# Side-chain swaps in an antibody Fv against an OsmC-like protein

The target was an OsmC-like protein (residues written without a prefix): MTLENHKYTAHATARGQGRNGEVKSNDDEGLTLRLAMPQSLGGEGDGQNPEKLFAMGYAACLLSAIQMVSNQFGKTSEAKNAVVHTQVHLGKPKDADGFALEVEIQVEGVDQELIDAGHKACPYSRALAHGAVVKVTKKD

The starting Fv (heavy chain H: and light chain L:, each numbered sequentially): VH: QVQLVQSGAEVKKPGSSVKVSCKASGGTLSPYHVSWVRQAPGQGLEWMGGILVLFDLPNYAQKFQGRVTITADESTSTAYMELSSLRSEDTAVYYCARGILDGLFVIAFDIWGQGTMVTVSS VL: DIQMTQSPSTLSASVGDRVTITCRASQSIDDDLAWYQQKPGKAPKLLIYKASSLQSGVPSRFSGSGSGTEFTLTISSLQPDDFATYYCQQNYNTPYTFGGGTKVEIK

Structure prediction before any mutation:
């Protein structure tokens, strides 16, 4: 999907490797997170990782989408108490080298009709289903 | 001081449509919900629907679904309500109202337009 | 849809009286209730939100209480400016709905 304009832009940088790797939000309230491989992949598991960050972002985004669309369905009372659970799986794809992601999501407190509407409206869901514009260039 | 200024009174025939405007002066609409509420002569208040302005996301009471269209133009700080297939029962004063949000949910209508009288008669 | 039932529909009172208006919801709405004042030919004016929070600029003689299904608006000492119609409104679930109104008249 191509945007008409940018309503909001978040900035982040990542640097370093191993125990000293970090990801940093470069805006407003600034967030710095230390990165570590999870124990299940042989790391120390005492830091954050890209899959956790993606799962958290998706959960927050989908919750907001469900709440926004609940007005039209007459379900704002239910949506106020909704809880979104995301699971981001990292694994080897059947047909390619390297790793890929799969996502499972469960939502408490609202019915499937509202979940489906929220999923259709969610920017993360749209990016996964239809793609987003991504430009990757060298920074001088 | 923020004010909501609505378009003028209208007299309409049954079967026609009406479009009422609601312009914010002294402020912006984008962080708010804008609702439309009507009041028939001598009657109470009836919520018709509204719009989450920032997200361009309208919502309608089921009674009006299919006959009402609510829009907003952030560049002019103006919201609109269009009601089609008018009947004599649609004769009312139509108010726009600014909804204060807690998160994404309306908690009150703190600023109201002056009202627009729409009369539907043969 | 959540029905809001106001009582009384009309109330006669004198300046200085304590006035109480009741609003009942057809189901629990937690504290998601607002009160409005409307004078003839004028738009409604917000008095109370979240059942008990006083809107800025509203005189302290107005207060709200209640949660769940039963709510009250109280005017501790009625003033000449307070003769009007009062509406409760739930914002717990869409469609938002108003009570039928309570007209406060001079005795």
């Amino acid at each position: 999907m191509t945007l008409e304009n940018h309503k909001y832009t978040a900035h982040a940088t990542a640097r370093g490797q191993g125990r000293n790797g970090e990801v940093k939000s470069n805006d407003d309230e600034g967030l710095t997170l230390r990165l570590a491989m999870p124990q299940s992949l042989g790391g120390e598991g005492d830091g954050q990782n890209p899959e956790k960050l993606f799962a958290m972002g998706y959960a927050a985004c989908l919750l907001s989408a469900i709440q926004m669309v609940s007005n039209q369905f007459g379900k704002t009372s239910e949506a106020k108490n909704a809880v979104v659970h995301t699971q981001v799986h990292l694994g080897k794809p059947k047909d390619a080298d390297g790793f890929a992601l799969e996502v499972e999501i469960q939502v408490e407190g609202v019915d499937q009709e509202l979940i489906d509407a929220g999923h259709k409206a969610c920017p993360y869901s749209r990016a996964l289903a239809h793609g987003a514009v991504v430009k990757v260039t060298k920074k001088d | 001081q923020v004010q909501l200024v609505q378009s003028g009174a209208e007299v309409k025939k049954p079967g026609s449509s009406v479009k009422v405007s609601c312009k914010a002066s002294g402020g912006t609409l984008s962080p708010y919900h804008v609702s439309w509420v009507r009041q028939a002569p001598g009657q109470g208040l009836e919520w018709m629907g509204g719009i989450l302005v920032l997200f361009d996301l309208p919502n309608y009471a089921q009674k009006f679904q299919g006959r009402v269209t609510i829009t907003a133009d952030e560049s002019t700080s103006t919201a609109y309500m269009e009601l089609s297939s008018l009947r004599s029962e649609d004769t009312a004063v139509y108010y726009c109202a600014r909804g204060i949000l807690d998160g994404l949910f309306v908690i009150a209508f703190d600023i109201w337009g002056q009202g627009t009288m729409v009369t539907v008669s043969s | 849809d959540i029905q809001m039932t106001q009582s009384p529909s009309t109330l006669s009172a004198s300046v200085g009286d304590r006035v109480t208006i009741t609003c009942r919801a057809s189901q629990s709405i937690d504290d998601d209730l607002a009160w409005y004042q409307q004078k003839p030919g004028k738009a409604p004016k917000l008095l109370i939100y979240k059942a008990s929070s006083l809107q800025s600029g509203v005189p302290s003689r107005f207060s709200g209480s209640g949660s769940g299904t039963e709510f009250t608006l109280t005017i501790s000492s009625l003033q000449p400016d307070d003769f009007a119609t009062y509406y409760c409104q739930q914002n717990y679930n869409t469609p938002y709905t108003f009570g039928g109104g309570t007209k406060v008249e001079i005795k």

Every structure and binding effect below was computed, and none was measured.

Design 1. It seemed from the prediction that H:F55L, H:L57I and L:Y92F together left affinity lower than in the starting Fv, which remained the reference. H:I57 and L:F92 kept their predecessors' contacts, but H:L55 only grazed the target's M68, where the phenyl ring had packed. H:L52 also lost its packing with M68, and H:N59 with Q72. Thinner cover over M68 was a plausible cause, although no swap was isolated.

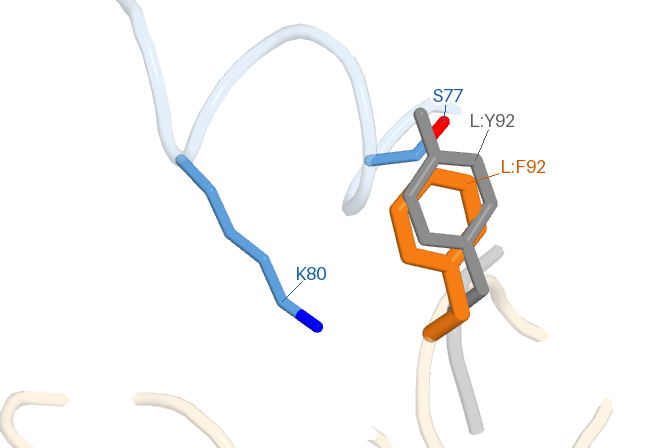
L:Y92F beside S77 and K80, with the old side chain gray, the new one orange and target residues blue. Dashes in these pictures mark polar contacts in a single prediction; the text counts only contacts that most of the models share.

Design 2. In this binder, H:L104M was predicted to boost binding. The leucine in CDR-H3 had rested on S64 and M68 of a target helix. Methionine lay against Q67 and M68, its backbone hydrogen-bonded to N71, and H:L57 gained packing with Q72. A flexible, unbranched side chain may have let the loop settle along the helix. This design became the reference.

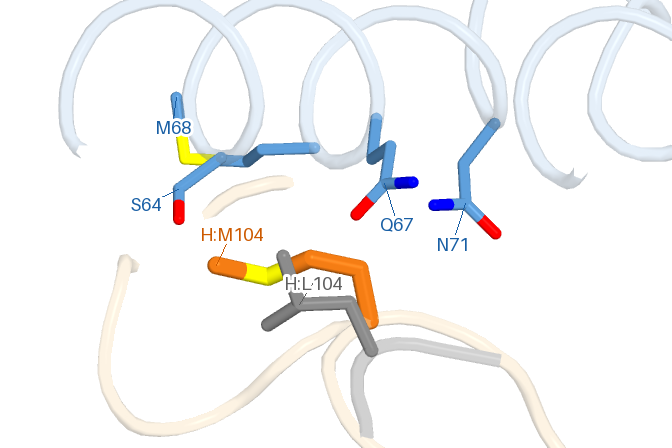
H:L104M with the target's S64, Q67, M68 and N71.

Design 3. Following H:M104W, H:A108G and L:T94S, the Fv was expected to bind less tightly. Tryptophan added hydrogen bonds to S64, and position H:108 made no lasting contact with either residue in place. Serine, however, lost both hydrogen bonds of L:T94, to N71 and T76. That loss or the bulk of the indole may have outweighed the gains, which included new contacts from H:L52 and H:N59 to N71. All three swaps were dropped.

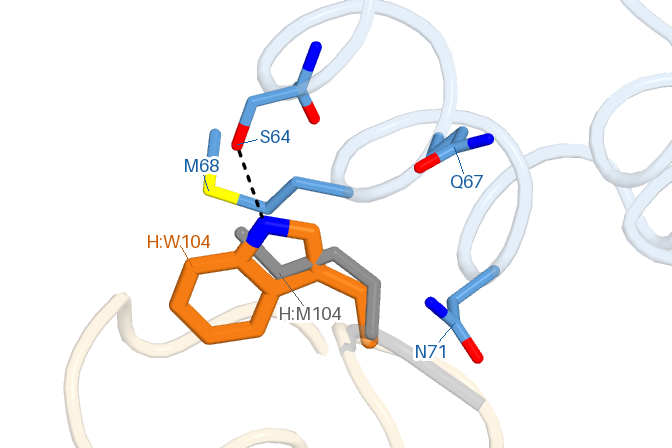
H:M104W beside the target's S64, Q67, M68 and N71.

Design 4. The computed bottom line on H:L52Q, H:M104Y and L:T94L was much poorer binding. H:Q52 stayed marginal, and tyrosine preserved the methionine's contacts while adding S64. Leucine in CDR-L3 replaced the threonine's hydrogen bonds with packing, and neighboring L:N93 lost its bond to G74. Damage to this polar network was a likely contributor, and the reference stood.

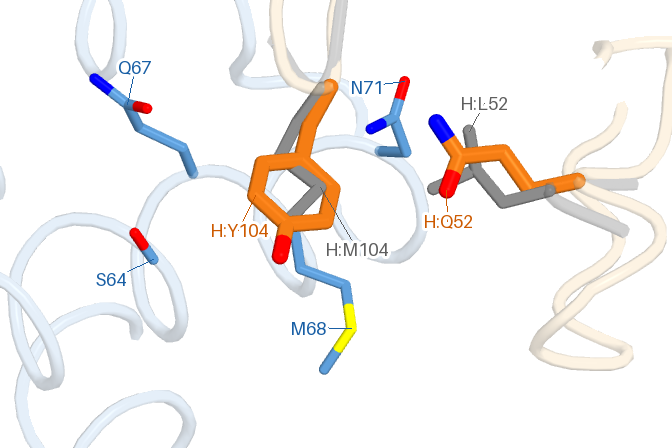
H:M104Y and H:L52Q with the target's S64, Q67, M68 and N71.

Design 5. In the L:N93L variant, the modelled bond with the target was far weaker than in the reference. The asparagine had hydrogen-bonded to the backbones of G74, T76 and S77 and to the side chains of the last two. With leucine, the Fv could not be placed reliably, presumably because a hydrocarbon cannot replace an amide's donor and acceptor. Asparagine was retained.

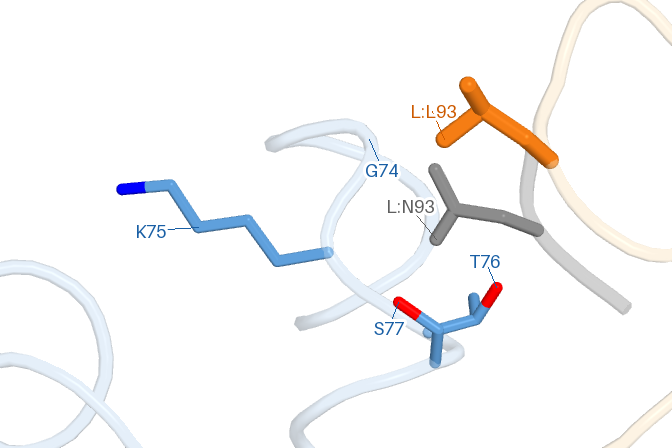
L:N93L with the target's G74, K75, T76 and S77.

Design 6. It appeared that H:F105Y left predicted affinity far lower. The phenylalanine in CDR-H3 had nestled among Q67, T76, A79 and K80. Tyrosine gained a hydrogen bond to the K80 backbone but lost A79, while L:Y92 lost its backbone bond to K80. The site probably could not take a hydroxyl without unseating the ring, and the swap was discarded.

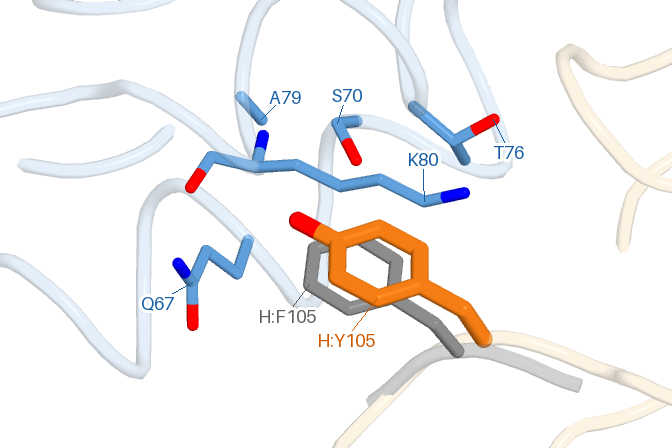
H:F105Y among the target's Q67, S70, T76, A79 and K80.

Design 7. In this Fv, H:L52V sharply reduced computed binding. The leucine in CDR-H2 had only brushed M68 and N71, and the shorter valine made no persistent contact. H:M104 also lost its backbone bond to N71. Leucine may therefore have supported the neighboring loop, since its own contacts hardly explained so large an effect. It stayed in place.

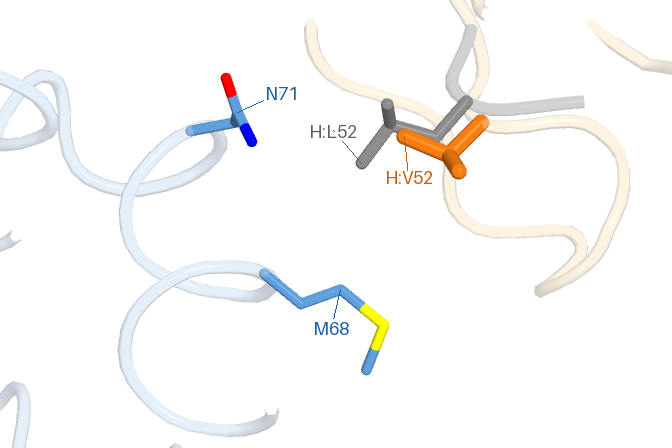
H:L52V near the target's M68 and N71.

Design 8. After H:L57E, the Fv was predicted to bind more tightly. Glutamate in CDR-H2 still lay against M68, probably through its methylene groups, but gave up the leucine's contact with Q72. Backbone hydrogen bonds from H:P58 to Q72 and from L:Y92 to T76 also disappeared. The contacts did not explain the gain, but this design became the reference.

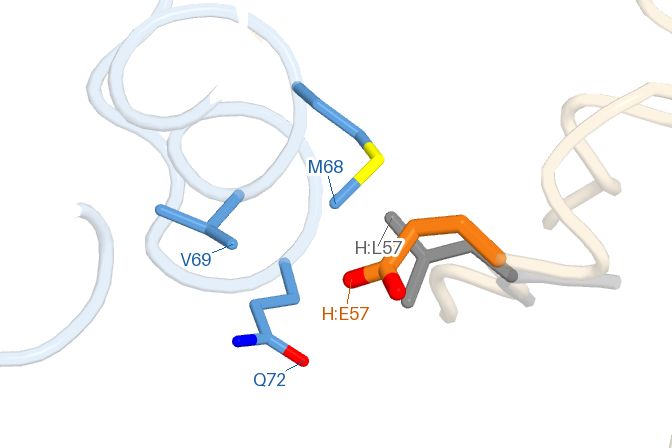
H:L57E beside the target's M68, V69 and Q72.

Design 9. The predicted net result of H:H33N, H:F55Y and H:N59H was improved binding. Position H:33 in CDR-H1 had no stable contact before or after. H:Y55 kept an aromatic ring on M68, and H:H59 met N71 and Q72 as the asparagine had. With the partners unchanged, neither the cause nor the responsible swap could be identified. All three were carried into the new reference.

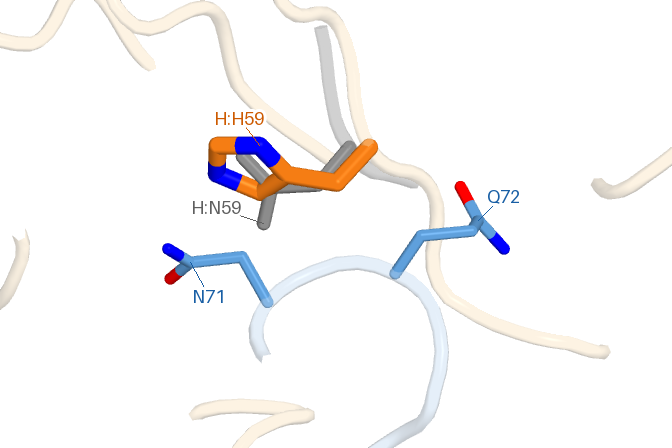
H:N59H beside the target's N71 and Q72.

Design 10. In the H:F105L variant, the computed hold on the target was weaker than in the reference. Leucine still touched Q67, T76 and K80 but no longer reached A79. Hydrophobic character alone was apparently insufficient without the ring's length and flat shape, so phenylalanine stayed.

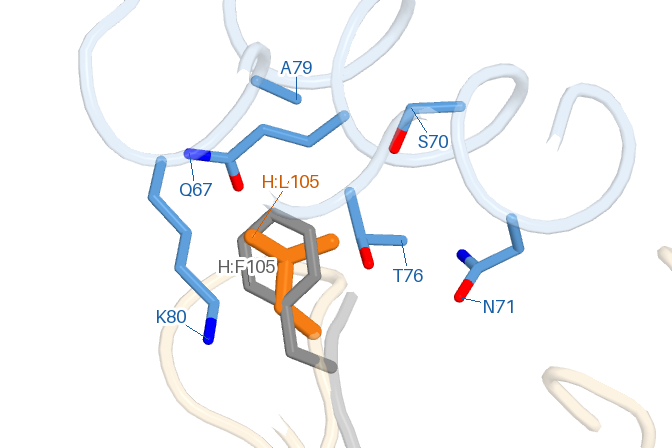
H:F105L among the target's Q67, T76, A79 and K80.

Design 11. It seemed that H:L54A left predicted affinity about where it had been. The leucine in CDR-H2 had made only glancing contact with K7, whereas alanine hydrogen-bonded to it through the backbone. The leucine side chain probably contributed little, and the reference was unchanged.

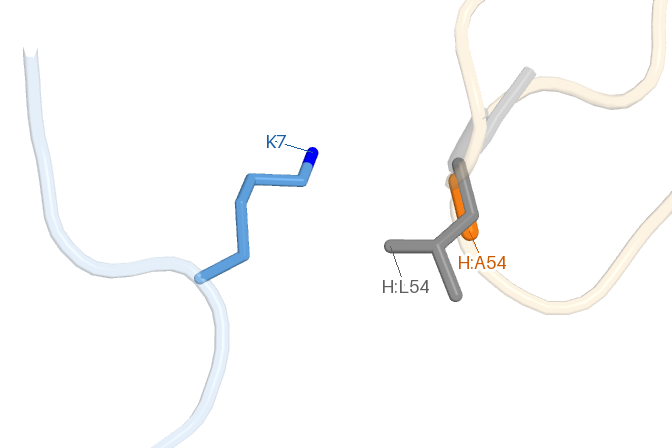
H:L54A near the target's K7.

Design 12. In this binder, H:L54R reduced modelled binding. Arginine lost even the light touch on K7 and found no lasting partner. A positive charge near that lysine may have been unfavorable, a cost that neither leucine nor alanine would pay. The swap was not kept.

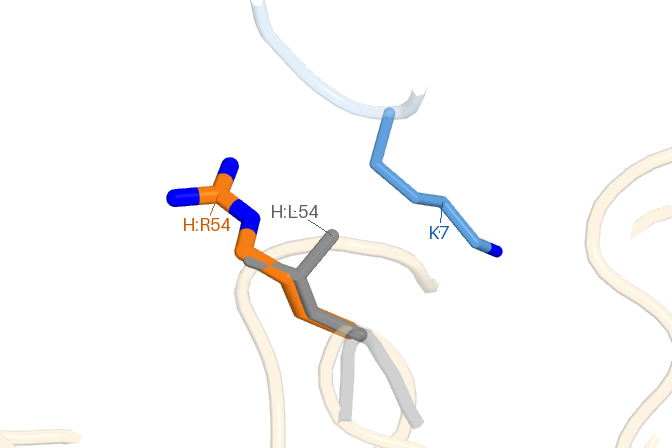
H:L54R with the target's K7.

Design 13. Following the reversion H:M104L, the Fv was expected to bind less tightly. Leucine covered S64, Q67 and M68, as methionine did in this reference, but the backbone bond to N71 vanished. This mirrored design 2 and suggested that the branched side chain seated the loop less well. Methionine remained.

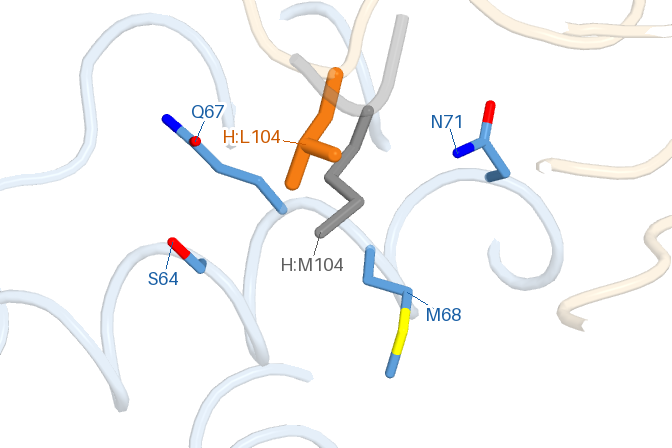
H:M104L with the target's S64, Q67, M68 and N71.

Design 14. For H:F105Q, the prediction came down to poorer binding. Glutamine kept only T76 among the ring's partners. L:N91 and L:Y92 lost their backbone bonds to K80, which now lay near the like charge of L:K50. The ring may thus have helped position K80 for the light chain. The reference stood.

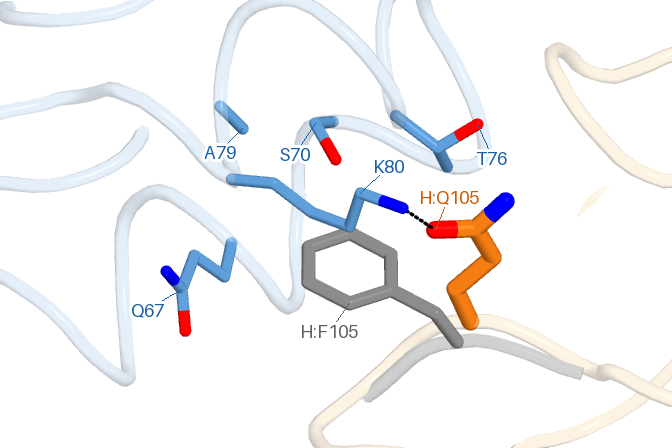
H:F105Q with the target's Q67, T76, A79 and K80.

Design 15. In the H:F105G variant, the predicted bond with the target was far weaker than in the reference. Without the side chain, the ring's packing was gone and the Fv shifted on the target. Glycine formed a main-chain hydrogen bond with M68, but H:L52 and H:E57 left M68, and H:H59 left N71. New contacts with V69, Q72 and K120 apparently did not compensate, and the swap was rejected.

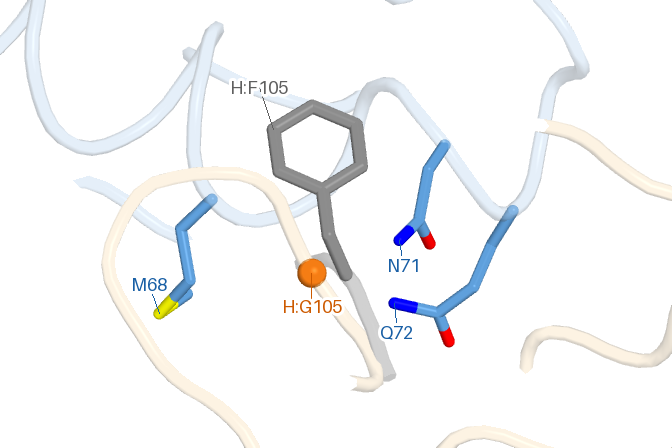
H:F105G with the target's M68, N71 and Q72, the old binder overlaid on the new pose.

Design 16. The calculation suggested that L:T94Q left affinity lower. Threonine had hydrogen-bonded to the N71 backbone and, through its own backbone, to T76. Glutamine engaged the N71 side chain instead, while H:Y60 and H:Q65 lost their bonds to Q72 and H:E57 gained one. Like serine and leucine, it seemed unable to reproduce the geometry of threonine, which was retained.

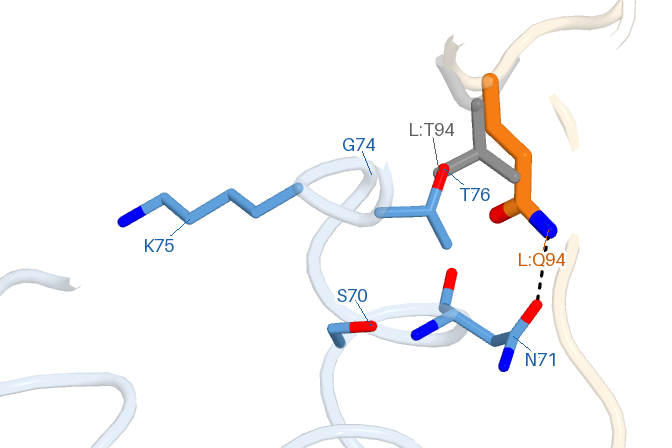
L:T94Q beside the target's N71, G74, K75 and T76.

Design 17. In this binder, H:M104W alone was predicted to reduce binding. Tryptophan kept the methionine's contacts, including the N71 bond, and added a hydrogen bond to the S64 backbone, but H:L52 lost its packing with M68. The bulky indole may have disturbed its neighbors by more than the new bond repaid. The swap was dropped.

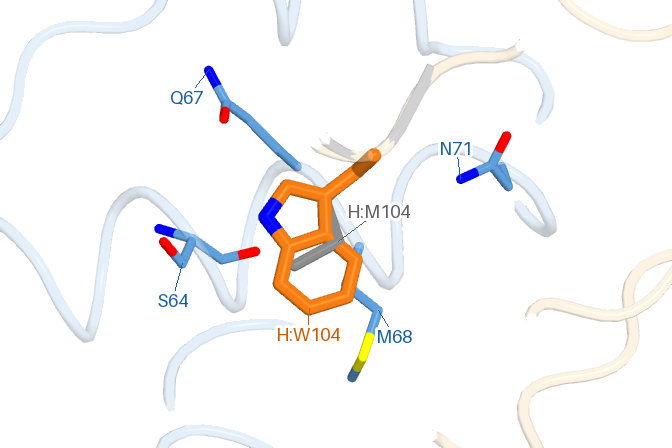
H:M104W with the target's S64, Q67, M68 and N71.

Design 9 was the best overall, with far better predicted binding than the start. It carried H:H33N, H:F55Y, H:L57E, H:N59H and H:L104M.

Its sequences were: VH: QVQLVQSGAEVKKPGSSVKVSCKASGGTLSPYNVSWVRQAPGQGLEWMGGILVLYDEPHYAQKFQGRVTITADESTSTAYMELSSLRSEDTAVYYCARGILDGMFVIAFDIWGQGTMVTVSS VL: DIQMTQSPSTLSASVGDRVTITCRASQSIDDDLAWYQQKPGKAPKLLIYKASSLQSGVPSRFSGSGSGTEFTLTISSLQPDDFATYYCQQNYNTPYTFGGGTKVEIK

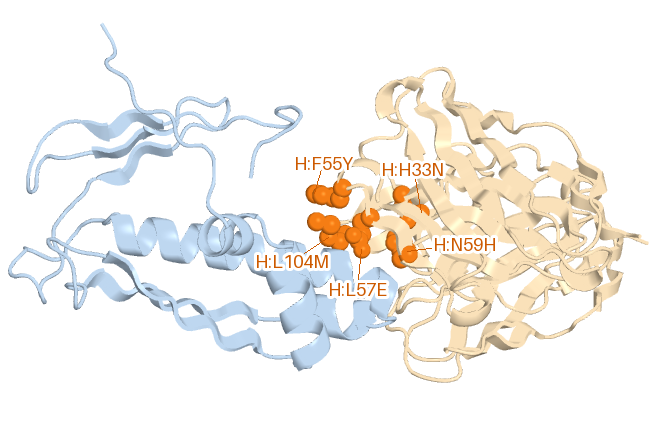
The final complex, with the target pale blue, the binder pale orange and side chains that differ from the start as orange spheres.

The predictions favored a binder that covered the helical surface around M68 and hydrogen-bonded to the stretch from N71 to K80. In CDR-H3, they preferred flexible methionine at H:104 to leucine or tryptophan, and phenylalanine at H:105, the only residue tried there that packed against A79. In CDR-H2, they favored leucine over valine at H:52 and glutamate over leucine at H:57. Support for an aromatic ring at H:55 and histidine at H:59 came only from combined swaps.

On the light chain, the favored design kept the amide of L:N93 and the short, branched, hydroxyl-bearing L:T94 against the target's backbone. K80 was held by a salt bridge from L:D32 and by the backbones of L:N91 and L:Y92. The predictions argued against hydrophobic replacements in this polar network, a positive charge at H:54 near K7, and extra hydrogen bonds bought at the expense of existing packing.